The target was a DUF4351 domain-containing protein from Streptomyces, possibly a single domain of it.

Target sequence: MRYFFDNPVAEQVREEGRVEGRIEARAAMALRILEWRDIPVCFALRERVLDCYDLDQLEVLARRAMTVERAEDLFSG

Starting binder, a nanobody (VHH): QVQLQESGGGLVQAGGSLRLSCAASGRTRGIIIIGWFRQAPGTEREFVAAISWRRGNTYYADSVKGRFTISIDKAKNTVYLQMNSLKPEDTAVYYCAALSRESGGVDFDYWGQGTQVTVSS

This is the structural model for those sequences.
């Protein structure tokens, strides 16, 4: 059963949840682009992308996902 | 699905300290926020403290600010609540709770069994 709370900090916690959702969606987008390009991604690299929490870095990864020839090159610069 | 197990409760005199632990297991990648609630007999369950799983941002109820500190050891999937300067009003069952992505970011949907904290005067 879900629990609603009406503590004054509740909106700050909900905003954290929304931010985390945006981070996860951006990481998933980078991986989805590689999938559509039929570029294989090993488990370790997939985990590394999903563990990224910096929105600016995730934007860089998504842009690289459009052009890299190998998934390993996402983090090589 | 996530399992949460609290430990560290007990009896302590006013002014004393306790450290609660919450070990998370299962699909912990889905956790967004993890934290603590408490409930004294005859009262509603109330928010105490929370920490964001990935970024470590902390949130506290006004009644515990400056006395309680929440922290996380991601290597152990364990969240800690350091409770200092304890008062009789802090007496309650303390529950660990997790807000997962499955709740859409708004509800704590996983709960532990609770650990009793009793502060004597």
């Amino acid at each position: 059963m879900r629990y609603f709370f009406d503590n004054p900090v509740a909106e700050q916690v909900r905003e954290e949840g929304r931010v985390e959702g945006r981070i996860e969606a951006r990481a998933a987008m980078a991986l989805r682009i590689l999938e559509w390009r039929d570029i294989p991604v090993c488990f370790a690299l997939r985990e590394r992308v999903l563990d990224c929490y910096d929105l600016d870095q995730l934007e860089v990864l998504a842009r690289r996902a459009m052009t890299v020839e190998r998934a390993e090159d996402l983090f090589s610069g | 699905q996530v399992q949460l197990q609290e430990s560290g409760g007990g009896l302590v005199q006013a002014g004393g300290s306790l450290r609660l632990s919450c070990a998370a297991s299962g699909r912990t990648r889905g956790i967004i926020i993890i934290g603590w609630f408490r409930q004294a007999p005859g009262t509603e369950r109330e928010f105490v403290a929370a920490i964001s799983w990935r970024r470590g941002n902390t949130y506290y109820a006004d009644s515990v600010k400056g006395r309680f500190t929440i922290s996380i050891d991601k290597a152990k999937n364990t969240v800690y609540l350091q409770m200092n300067s304890l008062k009789p009003e802090d007496t309650a069952v303390y529950y660990c709770a997790a807000l997962s992505r499955e709740s859409g970011g708004v509800d704590f949907d996983y709960w532990g069994q609770g650990t009793q904290v009793t502060v004597s005067s």

The site comprised the target's N-terminal loop (M1 to N7), a glutamate-rich helix (V9 to E24) and a patch around E47, L50 and Y53. Residues are numbered sequentially along each chain, not by an antibody scheme, and every change was made in the binder. Binding was never measured; all structures and outcomes came from structure prediction.

## Trial 1

The starting design, the initial running best, received R55L in CDR2 and S103G and D107N in CDR3. It had no reliable pose, so the old residues had no assignable contacts. Relative to the running best, these changes weakened the predicted interaction. The variant, lacking two charges, could not be placed confidently either.

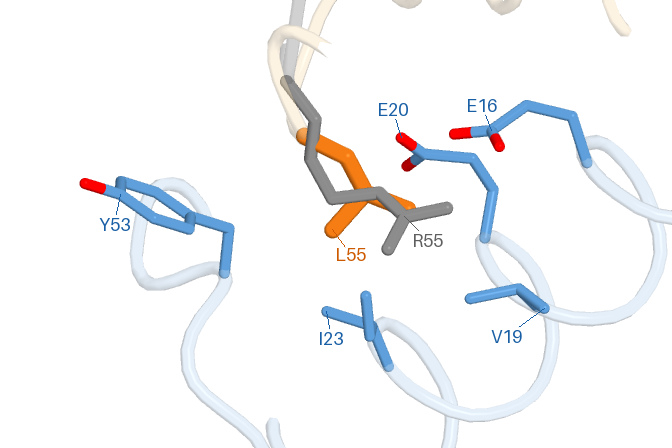
R55L near target E16, V19, E20 and I23, with the old side chain in gray, the new in orange and target residues in blue. These views use one predicted model apiece and draw its polar contacts as dashes; the text follows the consensus of the predictions, so the two can differ.

## Trial 2

R55G (CDR2) was combined with G105S and F108N (CDR3), again without known starting contacts. The binder was predicted to bind less tightly. A long cationic side chain and an aromatic ring were gone, but no dependable pose showed whether either mattered.

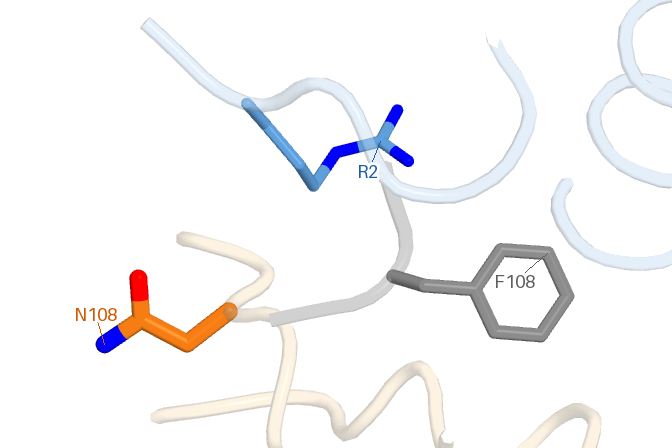
F108N near target R2, with the old binder overlaid on the new pose.

## Trial 3

R54N and R55T replaced both CDR2 arginines, alongside D107W in CDR3. This variant underperformed the running best in predicted binding. Its placement remained uncertain, although losing positive charge could plausibly hurt against an acidic helix.

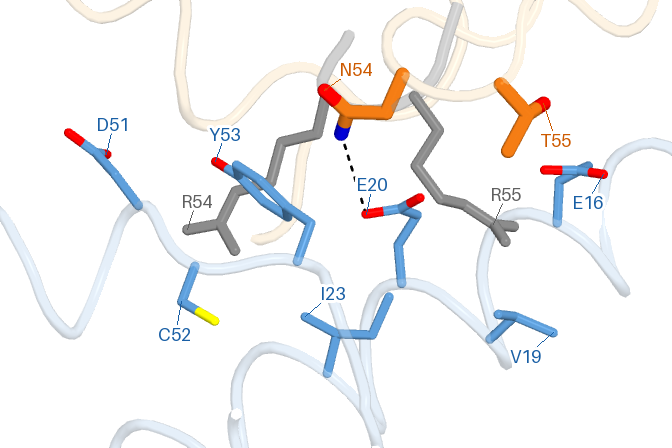
R54N and R55T near target E16, V19, E20, I23 and Y53.

## Trial 4

Each CDR took one change: R29P, N57D and R101K. Computed binding was lower. The net charge became more negative and proline constrained CDR1, but without a settled pose neither could be blamed.

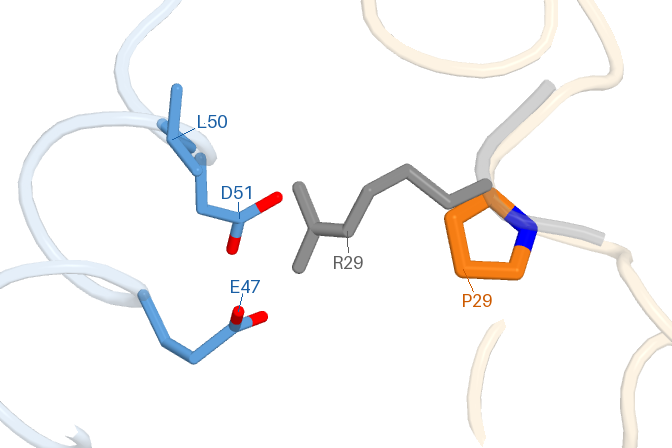
R29P near target E47, L50 and D51.

## Trial 5

R29H (CDR1), S52E (CDR2) and D107K (CDR3) redistributed charge across the loops. Relative to the running best, the modelled interaction was weaker. No credible pose emerged to explain why.

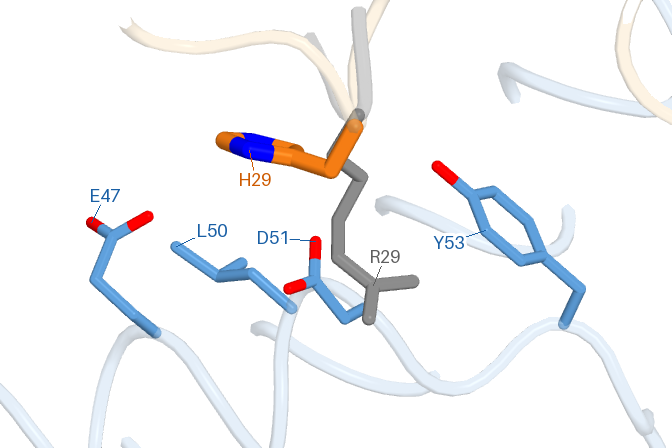
R29H near target E47, L50, D51 and Y53, with the old binder overlaid on the new pose.

## Trial 6

R101S, G105S and D107N placed small, neutral polar residues in CDR3. The binder was predicted to bind about as tightly as before. A pose did appear, with S101 hydrogen-bonded to target E24, while S105 and N107 only grazed target R2 and Y3, respectively. These light contacts apparently added little, and the starting design was retained.

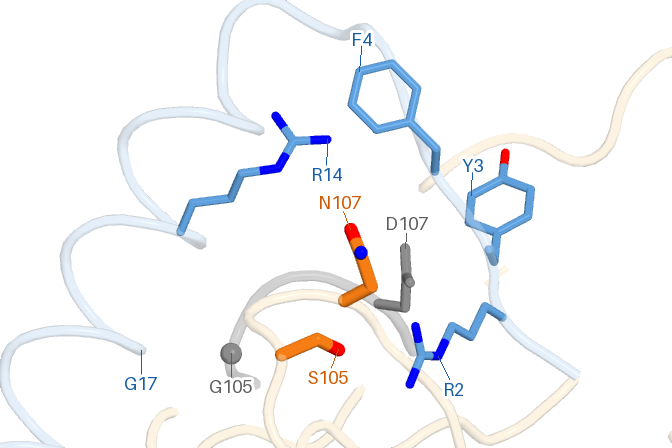
D107N and G105S near target R2, Y3, F4, R14 and G17.

## Trial 7

I33V shortened a CDR1 side chain, while V106W and F108A relocated aromatic bulk within CDR3. The variant roughly matched the running best in predicted binding and was not kept. V33 rested against target F4, V13 and E16, but neither W106 nor A108 made lasting contact, so the added ring seemed to go unused.

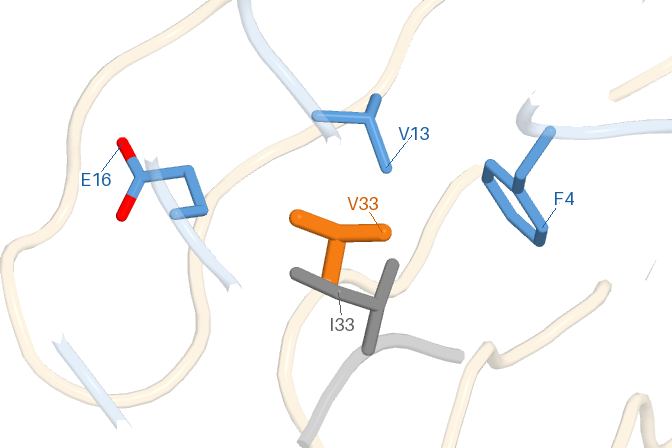
I33V near target F4, V13 and E16.

## Trial 8

I32Y (CDR1), N57K (CDR2) and L99N (CDR3) were introduced into the starting design. Computed binding was much higher, and all three were carried forward in a new running best.

Y32 lay across target G17, E20, G21 and E24 and hydrogen-bonded to E24. K57 leaned on target E16, whereas N99 had no consistent partner. Glycines leave a helix surface open, which probably suited the flat tyrosine ring, and lysine complemented the acidic surroundings. No change was tested alone, so the credit could not be divided.

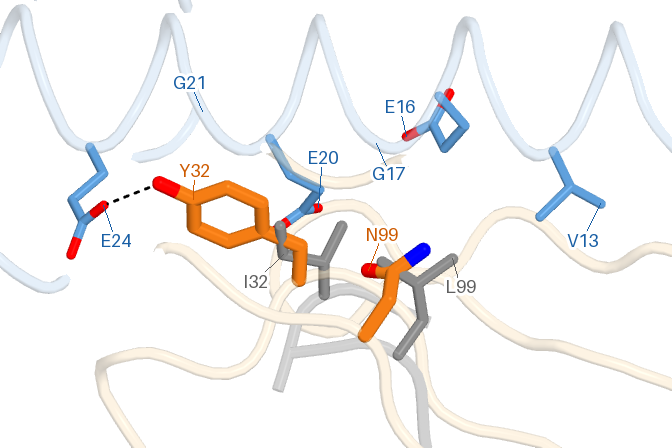
I32Y and L99N near target E16, G17, E20, G21 and E24.

## Trial 9

The changes were R54Q, R55K and D109V. Binder R54 had formed a salt bridge with target E20 and touched I23; R55 had paired with target E16 and covered V19 and I23. D109 had shared a backbone hydrogen bond with target M1. Relative to the running best, the predicted interaction was far weaker.

Q54 still touched E20 but lost the salt bridge and I23. K55 kept its bridge but exchanged V19 for target Y53, and V109 met target R2 instead of M1. Binder S52 also lost its hydrogen bond to target E16. Arginine's combination of charge and broad packing surface may have been hard to replace.

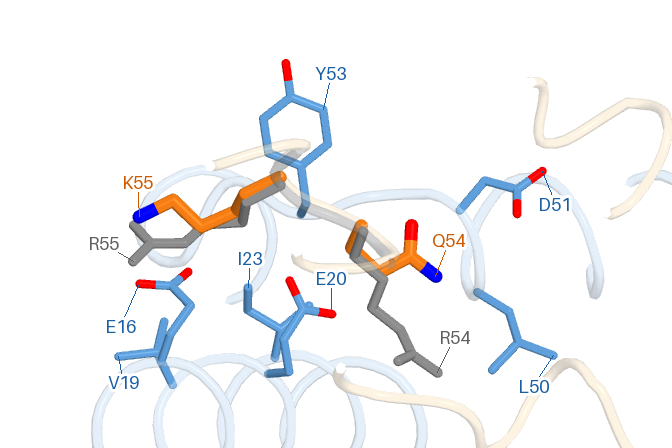
R55K and R54Q near target E16, V19, E20, I23 and Y53.

## Trial 10

R29K, Y59R and F108H altered one residue per CDR. R29 had formed salt bridges with target E47 and D51 and touched L50. Y59 had covered target V9, Q12, V13 and E16, hydrogen-bonding to the last, and F108 had contacted target F5 and V13. The binder was predicted to bind much less tightly and lost its defined pose. Placing more polar groups against the valines and phenylalanine was a likely cause.

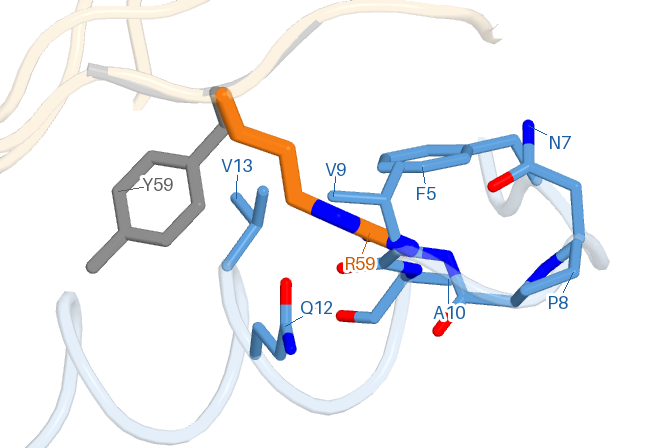
Y59R near target V9, Q12 and V13, with the variant overlaid on the earlier pose.

## Trial 11

Y59R was next paired with S52L and F108L. Besides the two aromatic contacts just described, this affected binder S52, which had sat against target E16 and E20 and hydrogen-bonded to E16. The variant fell far short of the running best in predicted binding and had no reliable pose. Leucine could not supply serine's hydrogen bond, although the recurring Y59R was equally suspect.

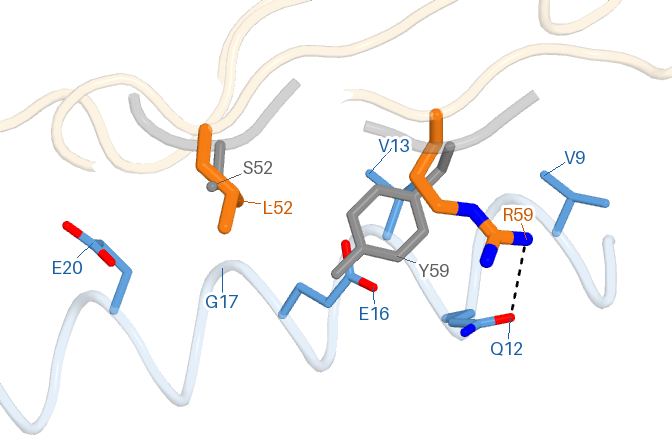
Y59R and S52L near target V9, Q12, V13, E16 and E20.

## Trial 12

S52K, R101N and D107W replaced the serine beside target E16, an arginine paired with target E24, and an aspartate that paired with target R2 and touched F4. Computed binding was much lower.

K52 formed salt bridges with E16 and E20, but N101 lost E24 and W107 touched R2 and F4 without charge pairing. The pose shifted, and binder Y32 lost its packing on target E20 and G21. The new bridges apparently did not compensate, perhaps because lysine was too long for serine's place.

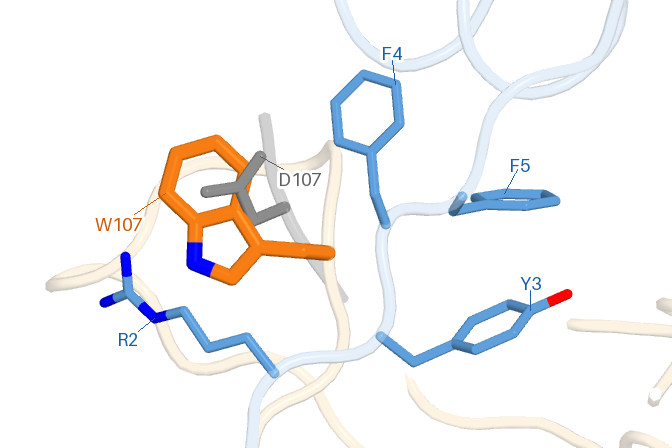
D107W near target R2, Y3, F4 and F5.

## Trial 13

R29K, Y59W and R101I changed the residues facing, respectively, the target's E47 patch, the start of its helix and E24. Relative to the running best, the modelled interaction was weaker.

K29 kept the salt bridge to E47 but lost target D51 and L50. W59 preserved tyrosine's packing, with its hydrogen bond moving from target E16 to Q12, and I101 merely brushed E24. The lost charge pairs seemed a likelier cause than the larger ring.

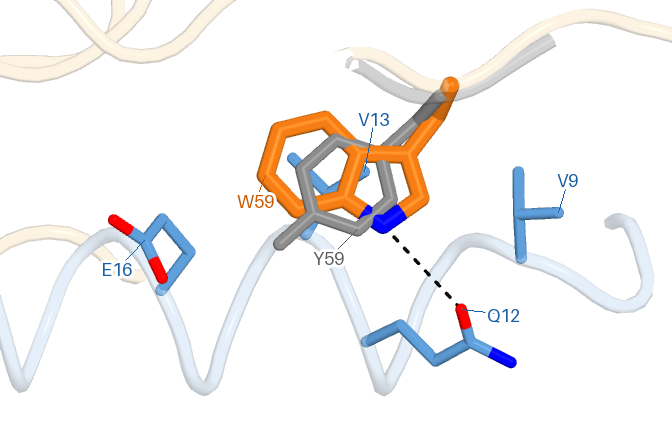
Y59W near target V9, Q12, V13 and E16.

## Trial 14

CDR3 received R101K, G105N and Y110E. R101 had paired with target E24, G105 had skimmed target R14 and G17, and Y110 had no stable contact. The binder was predicted to bind more tightly and became the running best with all three changes.

K101 kept the salt bridge and also packed against E24, while N105 and E110 made no persistent contact. Binder A50 gained target V13, but F108 lost it, and binder Y32 and Y59 lost their hydrogen bonds. Lysine may have fitted E24 better in this pose, though the mixed contacts did not fully explain the gain, and R101K had been part of a weaker variant in trial 4.

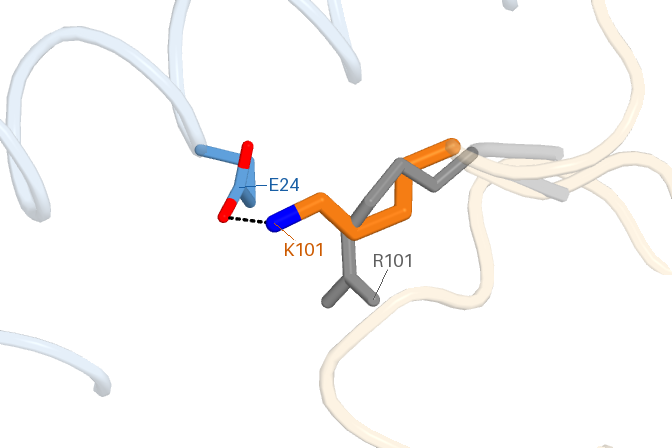
R101K beside target E24.

## Trial 15

S52H, R55G and Y59W all lay in CDR2, where each original residue had contacted target E16; R55 had also covered target V19 and I23. The variant greatly underperformed the running best in predicted binding and could not be positioned with confidence. Because W59 had preserved its packing in trial 13, crowding by histidine or removal of the arginine was the more plausible cause.

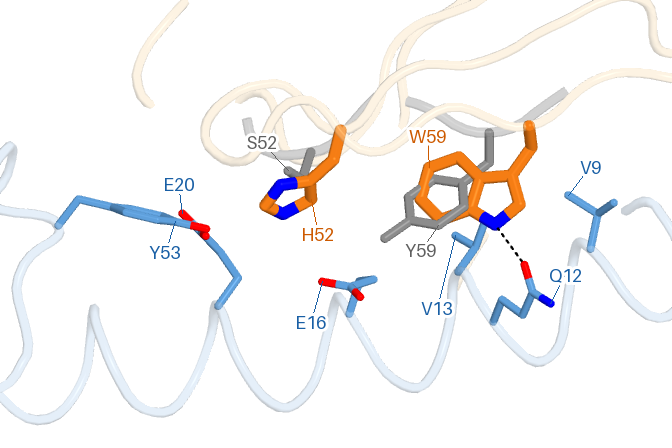
Y59W and S52H near target V9, Q12, V13, E16 and E20.

## Trial 16

Y32I and K57N restored starting residues, together with K101L. Y32 had lain on target E20, G21 and E24, K57 on E16, and K101 had paired with E24. Computed binding was much lower.

I32 reached only target G17 and E20, N57 hydrogen-bonded to E16, and L101 touched E24 without a salt bridge. Binder R54 also lost its packing and backbone hydrogen bond with E20. The grip on this end of the helix appeared to have loosened.

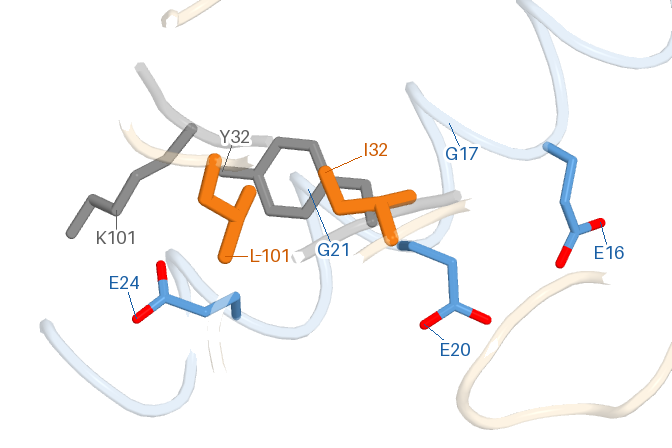
Y32I and K101L near target E16, G17, E20, G21 and E24.

## Trial 17

Y32I was combined with K101V and D109A, leaving K57 intact. The first two again affected contacts around target G21 and E24; D109 had only grazed target M1. Relative to the running best, the predicted interaction was far weaker.

I32 again missed G21, V101 scarcely reached E24, and A109 had no regular partner. Binder R54 switched its salt bridge from target E20 to E24. Together with trial 16, this implicated Y32, K101 or both.

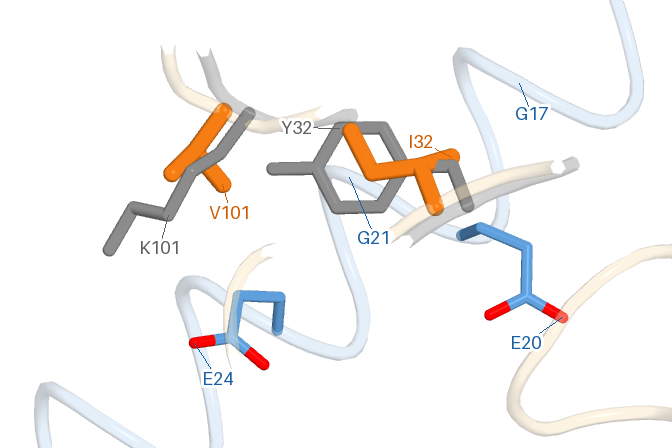
Y32I and K101V near target G17, E20, G21 and E24.

## Trial 18

The changes were K57N, N99E and D107N. K57 had rested on target E16 and N99 had skimmed G17, while D107 had touched target F4 and now formed its salt bridge with R14. The binder was predicted to bind less tightly.

N57 hydrogen-bonded to E16 and E99 remained marginal, whereas N107 lost R14 and only brushed F4. The broken bridge, or more negative charge facing the acidic helix, could have accounted for the decline.

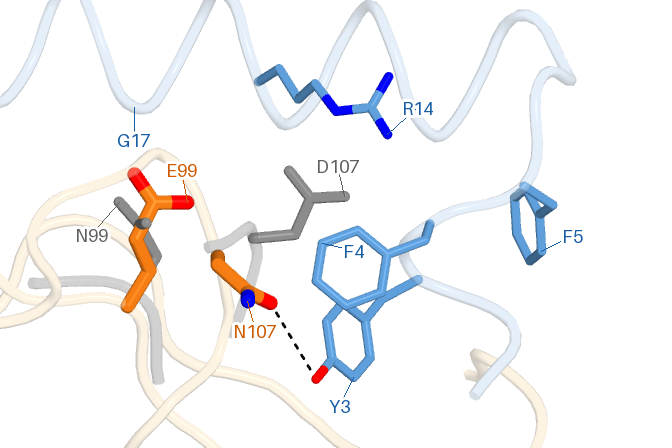
D107N and N99E near target Y3, F4, F5, R14 and G17.

## What the predictions favored

The best design overall came from trial 14 and carried I32Y, N57K, L99N, R101K, G105N and Y110E. Its predicted binding far exceeded that of the start, with moderate confidence in the interface.

Final sequence: QVQLQESGGGLVQAGGSLRLSCAASGRTRGIYIIGWFRQAPGTEREFVAAISWRRGKTYYADSVKGRFTISIDKAKNTVYLQMNSLKPEDTAVYYCAANSKESGNVDFDEWGQGTQVTVSS

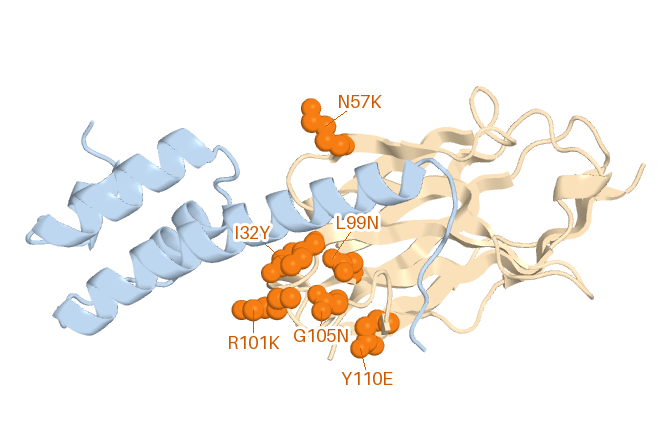
The final complex, with the target in pale blue, the binder in pale orange and side chains differing from the start as orange spheres.

The predictions favored long cationic side chains facing the target's glutamates: binder R55 at E16, R54 at E20, K101 at E24 and R29 at E47, with K57 also beside E16. Binder D107 supplied the opposite charge for target R14. Aromatic rings suited the helix surface, with binder Y32 over target G21 and Y59 over V9 and V13, while position 52 appeared to need a small hydrogen-bonding residue. The framework contributed too, with binder F37 and F47 on target F5, and R45 and W111 on target Y3.

Although changes were only tested in groups, the predictions argued against enlarging binder S52, replacing the rings at 32 and 59 with aliphatic or charged side chains, and neutralizing the charges at 54, 55, 101 and 107.